The binder covers an exposed strand edge, with the helix and loops beside it, on an Immunity protein 35 domain-containing protein from Amycolatopsis. It is a 68-residue minibinder, and each step applies one or more mutations to the running best. All structures and effects on binding are inferred from computer predictions, not measured.

Target sequence: MRDEKEFRRACYEAARRTRGRVTEFQYSDFDECVIGYRDRTIAIMCNRDAVLAITEPRSIDFSEGWVDGSPLTYLDEPELVAVLAEQPGFRVLTRAELLGPPDAEAWGISPYDLKCWRPATLGDALFNFWD

Starting binder: SLDFEEGDTFYIVLPDGEVLEVTKEEFEEAYEEAKEAAKENRKNEEKPPGLRLIIVKPDGVKEIFRFR

This is the structural model for those sequences.
């Protein structure tokens, strides 16, 4: 189970080491941290089991409305992955792993969820918005 | 959990998108009410109301809380 304080600490450390600036956190079924870089913005997503994924941001400025329910776009950020992999209590996955098959045995994904929702990728299984 | 700092500002975003600036005390009350309502919604299998709670930190970082 994830801890919001530990997630914030890990994200600030990762931003510092990659010379980014944290701009936003969102806390819901999943936690999201948005990090700004010189010419782009990326997000770190954290699921209930403290699995981390690097994605395009889903949060927006509240003056521009709200983007919700869209599939995640996973990013290939090797430097950020390496920093996040050092953070205790978290398990970061690469874009290649997230786009790979939903290995239920390796990840403890319930047979019911697999049968009911049939996720196409591991990322869909771990960061699901099924309703 | 909430970690308040001097200089924080507080907002409630209503389901229709209206943004209300509120006091710290009003924010705390809304936060606890939303947290409790989310527990009841899950027990009754009801959808959350779409309310969002926002703290803007002194350095500009936003913390957005959405209860489900």
């Amino acid at each position: 189970m994830r801890d919001e304080k530990e997630f914030r600490r890990a994200c600030y450390e990762a931003a510092r080491r990659t010379r980014g600036r944290v701009t936003e956190f969102q806390y819901s079924d999943f936690d999201e941290c948005v990090i700004g870089y010189r010419d782009r913005t990326i997000a770190i997503m954290c699921n209930r089991d403290a699995v981390l994924a690097i994605t395009e941001p889903r949060s927006i400025d509240f003056s521009e409305g709200w983007v919700d329910g869209s599939p995640l776009t996973y990013l290939d950020e090797p430097e950020l992955v390496a920093v996040l992999a050092e953070q205790p209590g978290f398990r970061v996955l690469t874009r290649a792993e997230l786009l790979g098959p939903p290995d239920a045995e390796a990840w403890g994904i319930s047979p019911y969820d697999l049968k009911c929702w049939r996720p196409a990728t591991l990322g869909d299984a771990l960061f699901n918005f099924w309703d | 959990s909430l970690d308040f700092e001097e200089g924080d500002t507080f907002y409630i975003v209503l389901p229709d998108g209206e943004v209300l600036e509120v006091t710290k005390e009003e924010f705390e009350e809304a936060y606890e009410e939303a947290k409790e309502a989310a527990k009841e919604n899950r027990k009754n299998e009801e959808k959350p109301p779409g309310l969002r709670l926002i703290i803007v930190k002194p350095d500009g970082v936003k913390e957005i809380f959405r209860f489900r």

At the start, the binder's fourth strand pairs with the target's edge through backbone hydrogen bonds to Thr23, Phe25 and Tyr27. On either side, binder Asp3 forms salt bridges with target Lys5 and Arg8, and binder Arg68 with target Asp29.

The first step is E45K, and all told, this variant is predicted to bind the target more strongly. Neither side chain at this loop position keeps steady contact with the target, although binder Arg68 gains a salt bridge to target Asp68. The charge reversal may act indirectly, and it is carried forward.

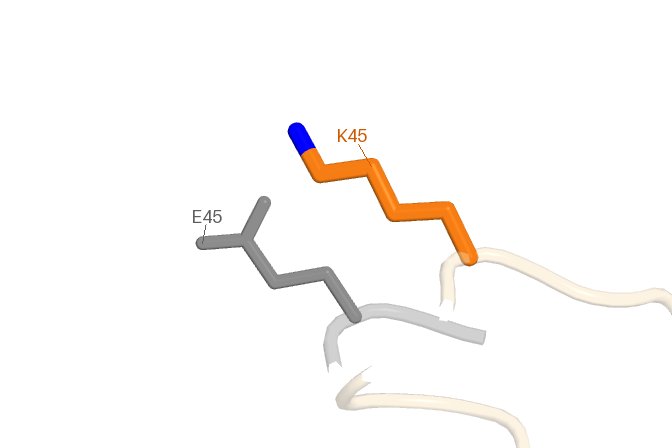
Close-up of E45K, with no target residue near enough to draw; close-ups show old side chains in gray, new ones in orange and target residues in blue. Here and below, any dashes link polar atoms that lie close in one sampled model; a bond that most other predictions lack is treated as absent in the text.

Modeling suggests that, upon E29K+V61E, the binder loses affinity. Position 29, in the binder's first helix, makes no steady contact either way. On the pairing strand, Val61 packs against target Val22, Thr23 and Phe25, whereas Glu61 hydrogen-bonds to target Tyr12 and loses Phe25. A charge may suit this largely hydrophobic patch poorly, though neither mutation is tested alone.

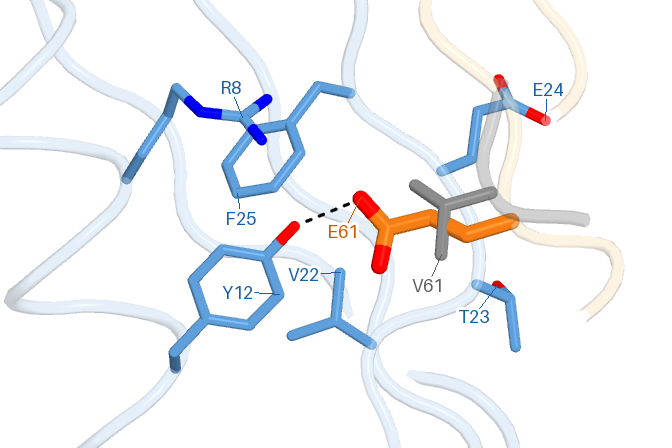
V61E with target Arg8, Tyr12 and Val22 to Phe25.

D3Q+E63T seems to diminish predicted affinity. Binder Gln3 rests against target Lys5 in place of the salt bridge to Arg8, and the shorter Thr63 keeps target Tyr27 but loses Phe25. Both remove negative charge near the target's basic helix, a possible cost. Binder Arg68 also trades target Asp68 for Asp131.

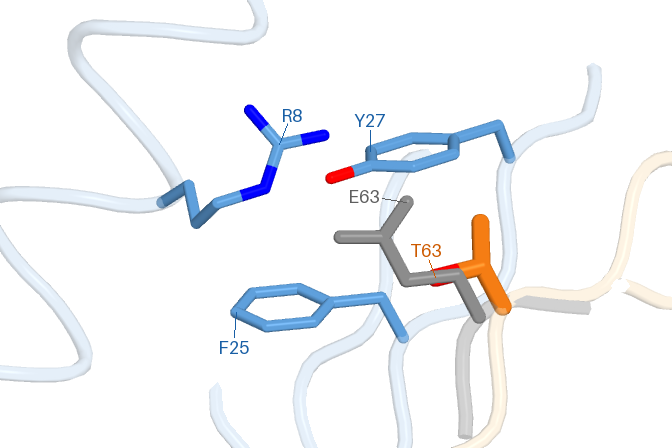
E63T with target Arg8, Phe25 and Tyr27.

The S1E+D59Q+K62H variant binds more weakly in the model. Binder position 1 only grazes the target, and position 59 has no steady contact. His62 preserves the strand pairing but drops the salt bridge from binder Lys62 to target Glu24. Binder Arg66 and Arg68 also lose target Asp68, so the cause is not isolated.

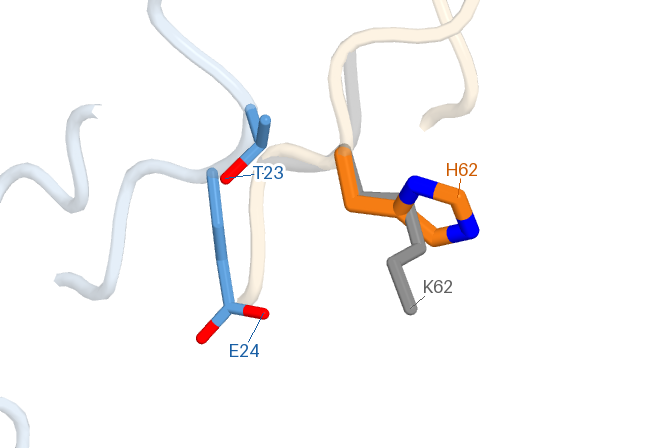
K62H with target Thr23 and Glu24.

Upon D3E+R66K+R68E, modeling suggests that the binder retains its affinity, and the running best stands. Binder Glu3 bridges to target Lys5 and Arg8, and Lys66 hydrogen-bonds to target Gln26. Glu68 gives up the bridges to target Asp29 and Asp68, but binder Arg42 picks up Asp29, perhaps compensating.

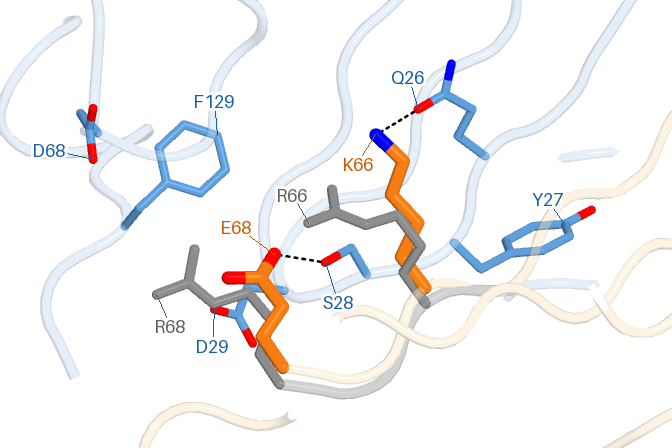
R66K+R68E with target Gln26 to Asp29, Asp68 and Phe129.

I64F+F65Y+R68Y appears to lower predicted affinity. Binder Phe64 extends to target Ile60 and Phe62, and Tyr65 stays against target Tyr27. Tyr68 touches target Asp29 but cannot form the arginine's salt bridges. The added aromatic contact brings no net benefit in this combination.

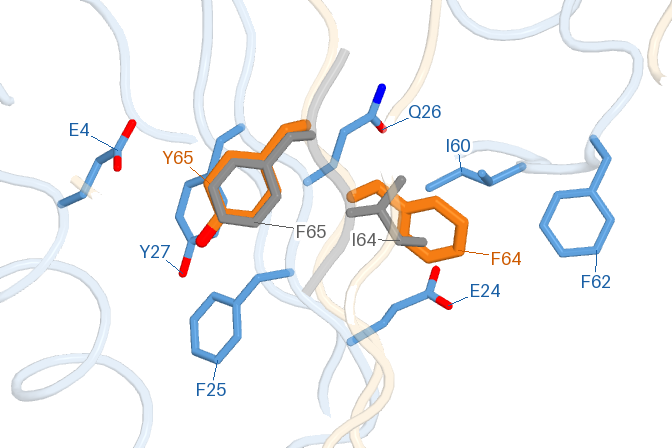
I64F+F65Y with target Glu4, Glu24 to Tyr27, Ile60 and Phe62.

The E63R variant is expected to bind more weakly. Binder Glu63 lies against target Phe25 and Tyr27, while arginine loses that packing and brings a positive charge close to target Arg8. Repulsion and poorer packing are the likely reasons.

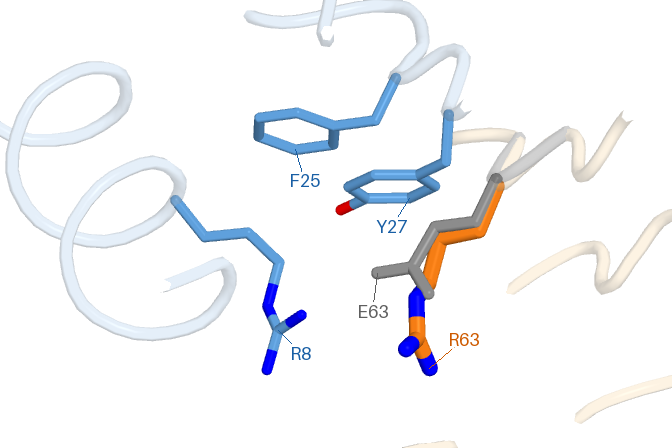
E63R with target Arg8, Phe25 and Tyr27.

Modeling indicates that affinity holds upon K62H+E63L+R68D, which is not kept. Binder His62 again lacks the bridge to target Glu24, Leu63 touches only target Phe25, and Asp68 exchanges the arginine's salt bridges for contact with target Trp66. A new hydrogen bond from binder Arg66 to target Gln26 may offset some losses, but the contacts do not fully explain the tolerance.

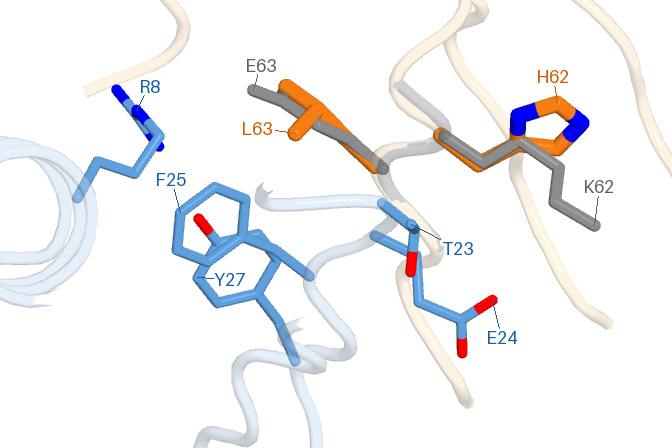
K62H+E63L with target Arg8, Thr23 to Phe25 and Tyr27.

R52P+R66V seems to enhance predicted affinity. Binder Pro52 packs against target Phe62, as the arginine did, and may stiffen its loop. Val66 forgoes the bridge to target Asp68 but keeps the pairing with Tyr27, makes a backbone hydrogen bond to Ser28 and contacts Trp66. Valine's preference for strands may help, though the credit is shared. Both mutations join the running best.

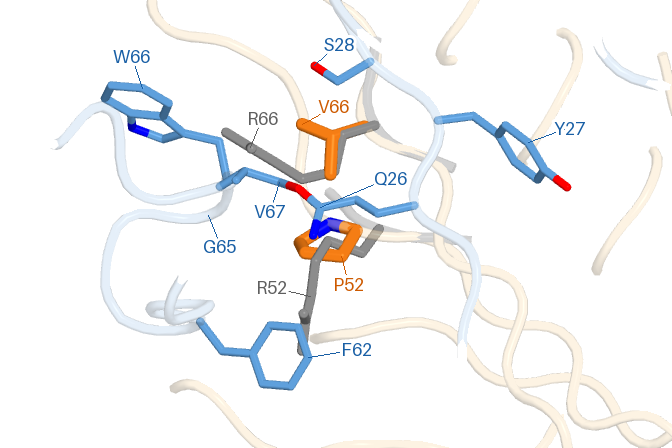
R52P+R66V with target Gln26 to Ser28, Phe62 and Gly65 to Val67.

All told, the D3N+F65Y variant is predicted to bind no differently and is set aside. Binder Asn3 still touches target Arg8 without a salt bridge, and Tyr65 preserves the ring contact with target Tyr27. Neither the charge at position 3 nor an added hydroxyl at 65 appears decisive.

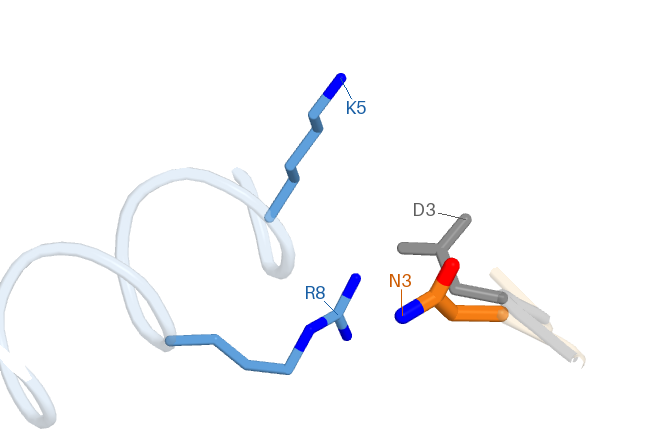
D3N with target Lys5 and Arg8.

Upon I64V, the modeled binder retains its affinity. Valine, also a branched, strand-favoring residue, keeps the packing against target Glu24 and Gln26 and the backbone pairing. The extra carbon seems dispensable, but Ile64 stays in the running best.

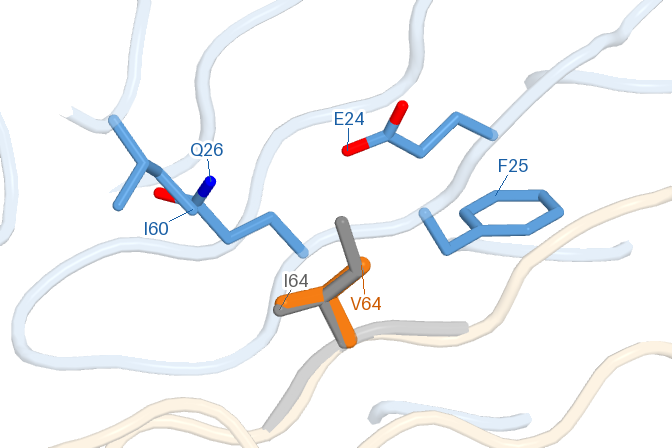
I64V with target Glu24 to Gln26 and Ile60.

L51G+K62R seems to leave predicted affinity intact and is not adopted. Binder loop position 51 only brushes the target before and after. Arg62 adds a salt bridge to target Glu24, which the lysine merely touches in the running best, while binder Val66 loses its hydrogen bond to target Ser28.

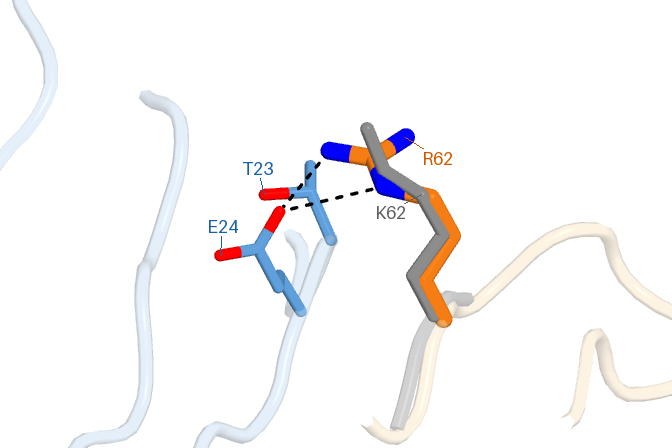
K62R with target Thr23 and Glu24.

The P15S+K47R+K62R variant is predicted to bind more strongly and becomes the running best. Binder Ser15 only skims target Ser63, and Arg62 again bridges to target Glu24. In a binder loop, Arg47 reaches target Asp29 and Asp131, where lysine had no steady contact. Its broad guanidinium group suits neighboring carboxylates and is a plausible source of the gain, although it is not isolated.

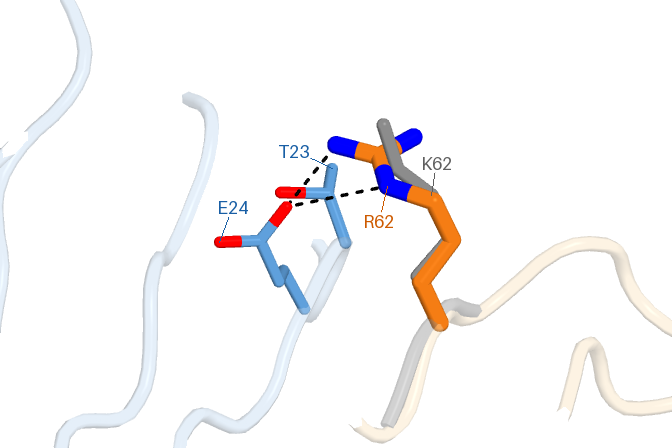
K62R with target Thr23 and Glu24.

Modeling suggests that, upon E63I, the binder loses affinity. Isoleucine still packs against target Phe25 and Tyr27, but binder Ser1 loses its hydrogen bond to target Glu4, and binder Arg47 its bridge to target Asp29. Negative charge near target Arg8 may be useful, though the earlier leucine combination shows that it is not always required.

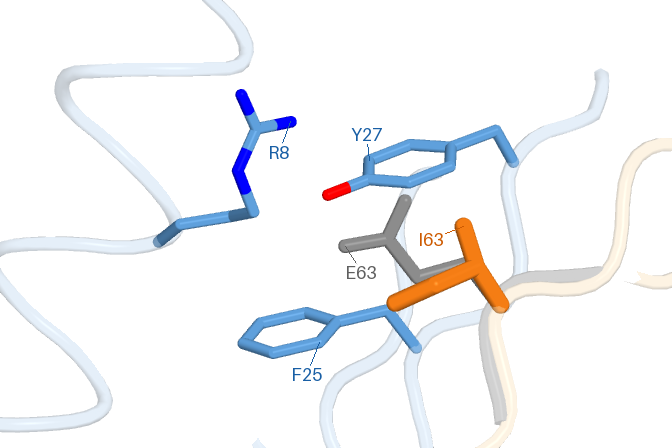
E63I with target Arg8, Phe25 and Tyr27.

V61W appears to diminish predicted affinity sharply. The tryptophan reaches target Tyr12 but loses Val22, and the distant bridge from binder Arg68 to target Asp29 disappears. Together with the glutamate variant, this suggests a site that fits a small hydrophobic side chain.

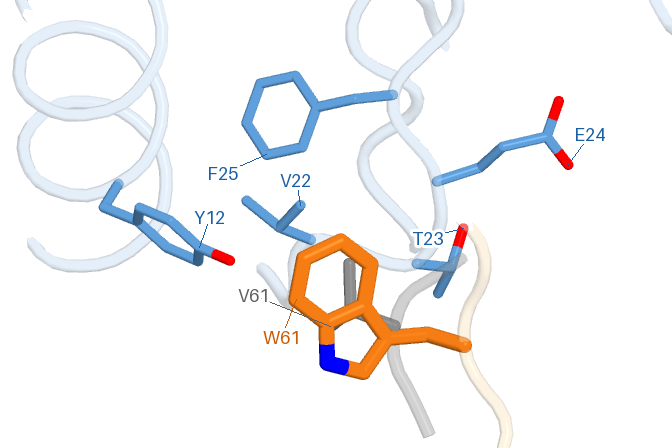
V61W with target Tyr12 and Val22 to Phe25.

The F65L+R68F variant binds far more weakly in the model. Binder Leu65 still touches target Tyr27, but without an aromatic ring. Phe68 replaces the salt bridge to target Asp29 with packing against Ser28, Asp29 and Trp66, and hydrogen bonds to target Glu4 and Ser28 are lost elsewhere. Since acidic replacements at binder position 68 were tolerated, the lost bridge alone is an unlikely explanation.

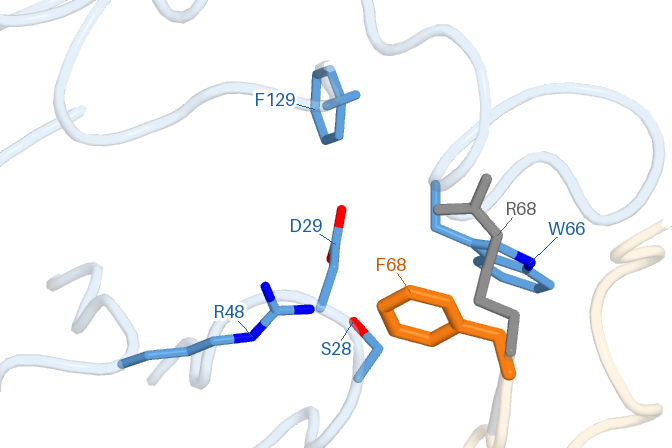
R68F with target Ser28, Asp29, Arg48, Trp66 and Phe129.

Upon R62K+E63Y, the binder is computed to lose affinity. Binder Lys62 keeps the arginine's contacts, and Tyr63 adds packing and a hydrogen bond to target Arg8. Hydrogen bonds to target Glu4 and Ser28 again disappear, hinting that the bulky ring shifts the binder.

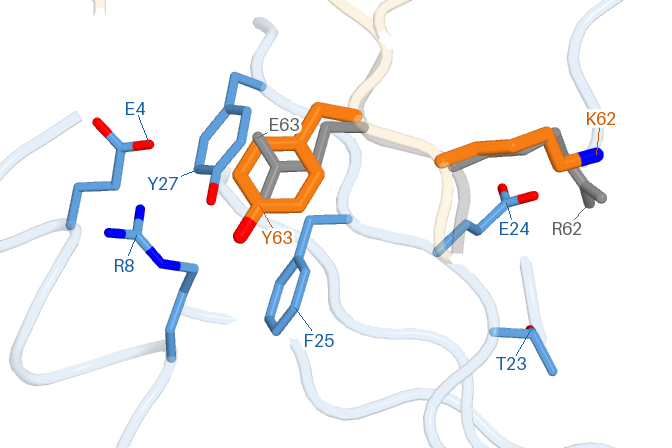
R62K+E63Y with target Glu4, Arg8, Thr23 to Phe25 and Tyr27.

I64V+V66L seems to leave predicted affinity unchanged and is not kept. Binder Val64 trades target Ile60 for Phe62, Leu66 touches target Trp66, and both preserve their backbone hydrogen bonds. These positions appear to accept modest changes in aliphatic size.

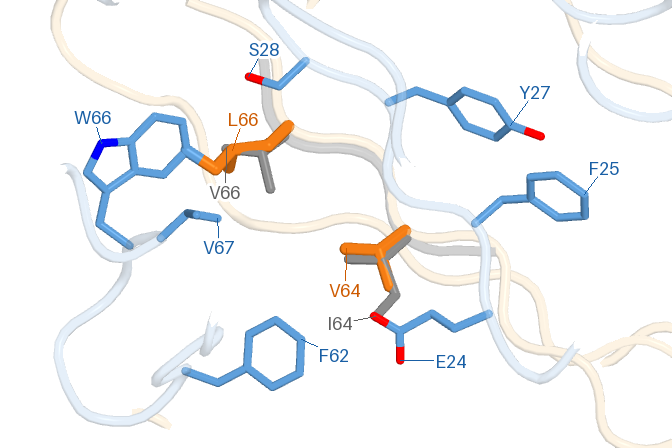
I64V+V66L with target Glu24, Phe25, Tyr27, Ser28, Phe62, Trp66 and Val67.

The overall best design carries P15S+E45K+K47R+R52P+K62R+R66V. It is predicted to bind far more strongly than the start, with a confidently modeled interface.

Final binder: SLDFEEGDTFYIVLSDGEVLEVTKEEFEEAYEEAKEAAKENRKNKERPPGLPLIIVKPDGVREIFVFR

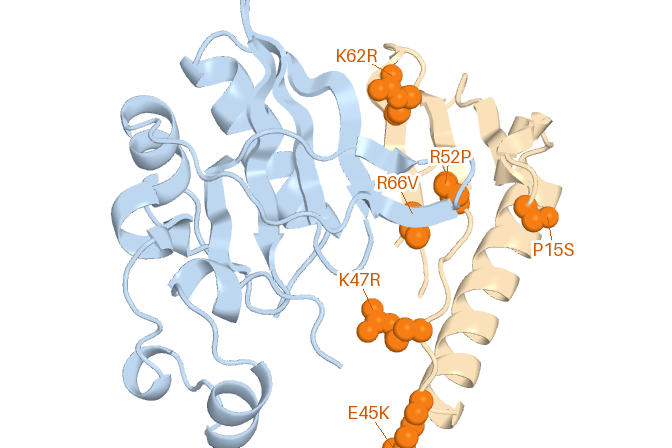
The final complex, with the target in pale blue, the binder in pale orange and side chains that differ from the start as orange spheres.

For this target, the predictions favor a binder strand, positions 61 to 66, paired with the edge from Thr23 to Ser28. Along that strand they prefer a small hydrophobic residue at 61, arginine or lysine at 62 facing target Glu24, glutamate at 63 over target Phe25 and Tyr27, aliphatic residues at 64 and 66, and probably an aromatic ring at 65. Around it, the best design covers target Phe62 with binder Val13, Pro52 and Ile54, and meets target Asp29 and Asp131 with binder Arg47. They disfavor bulk at binder position 61 and positive charge or isoleucine at 63. On evidence from combined mutations only, they also count against charge at 61 and aromatic rings at 63 or 68.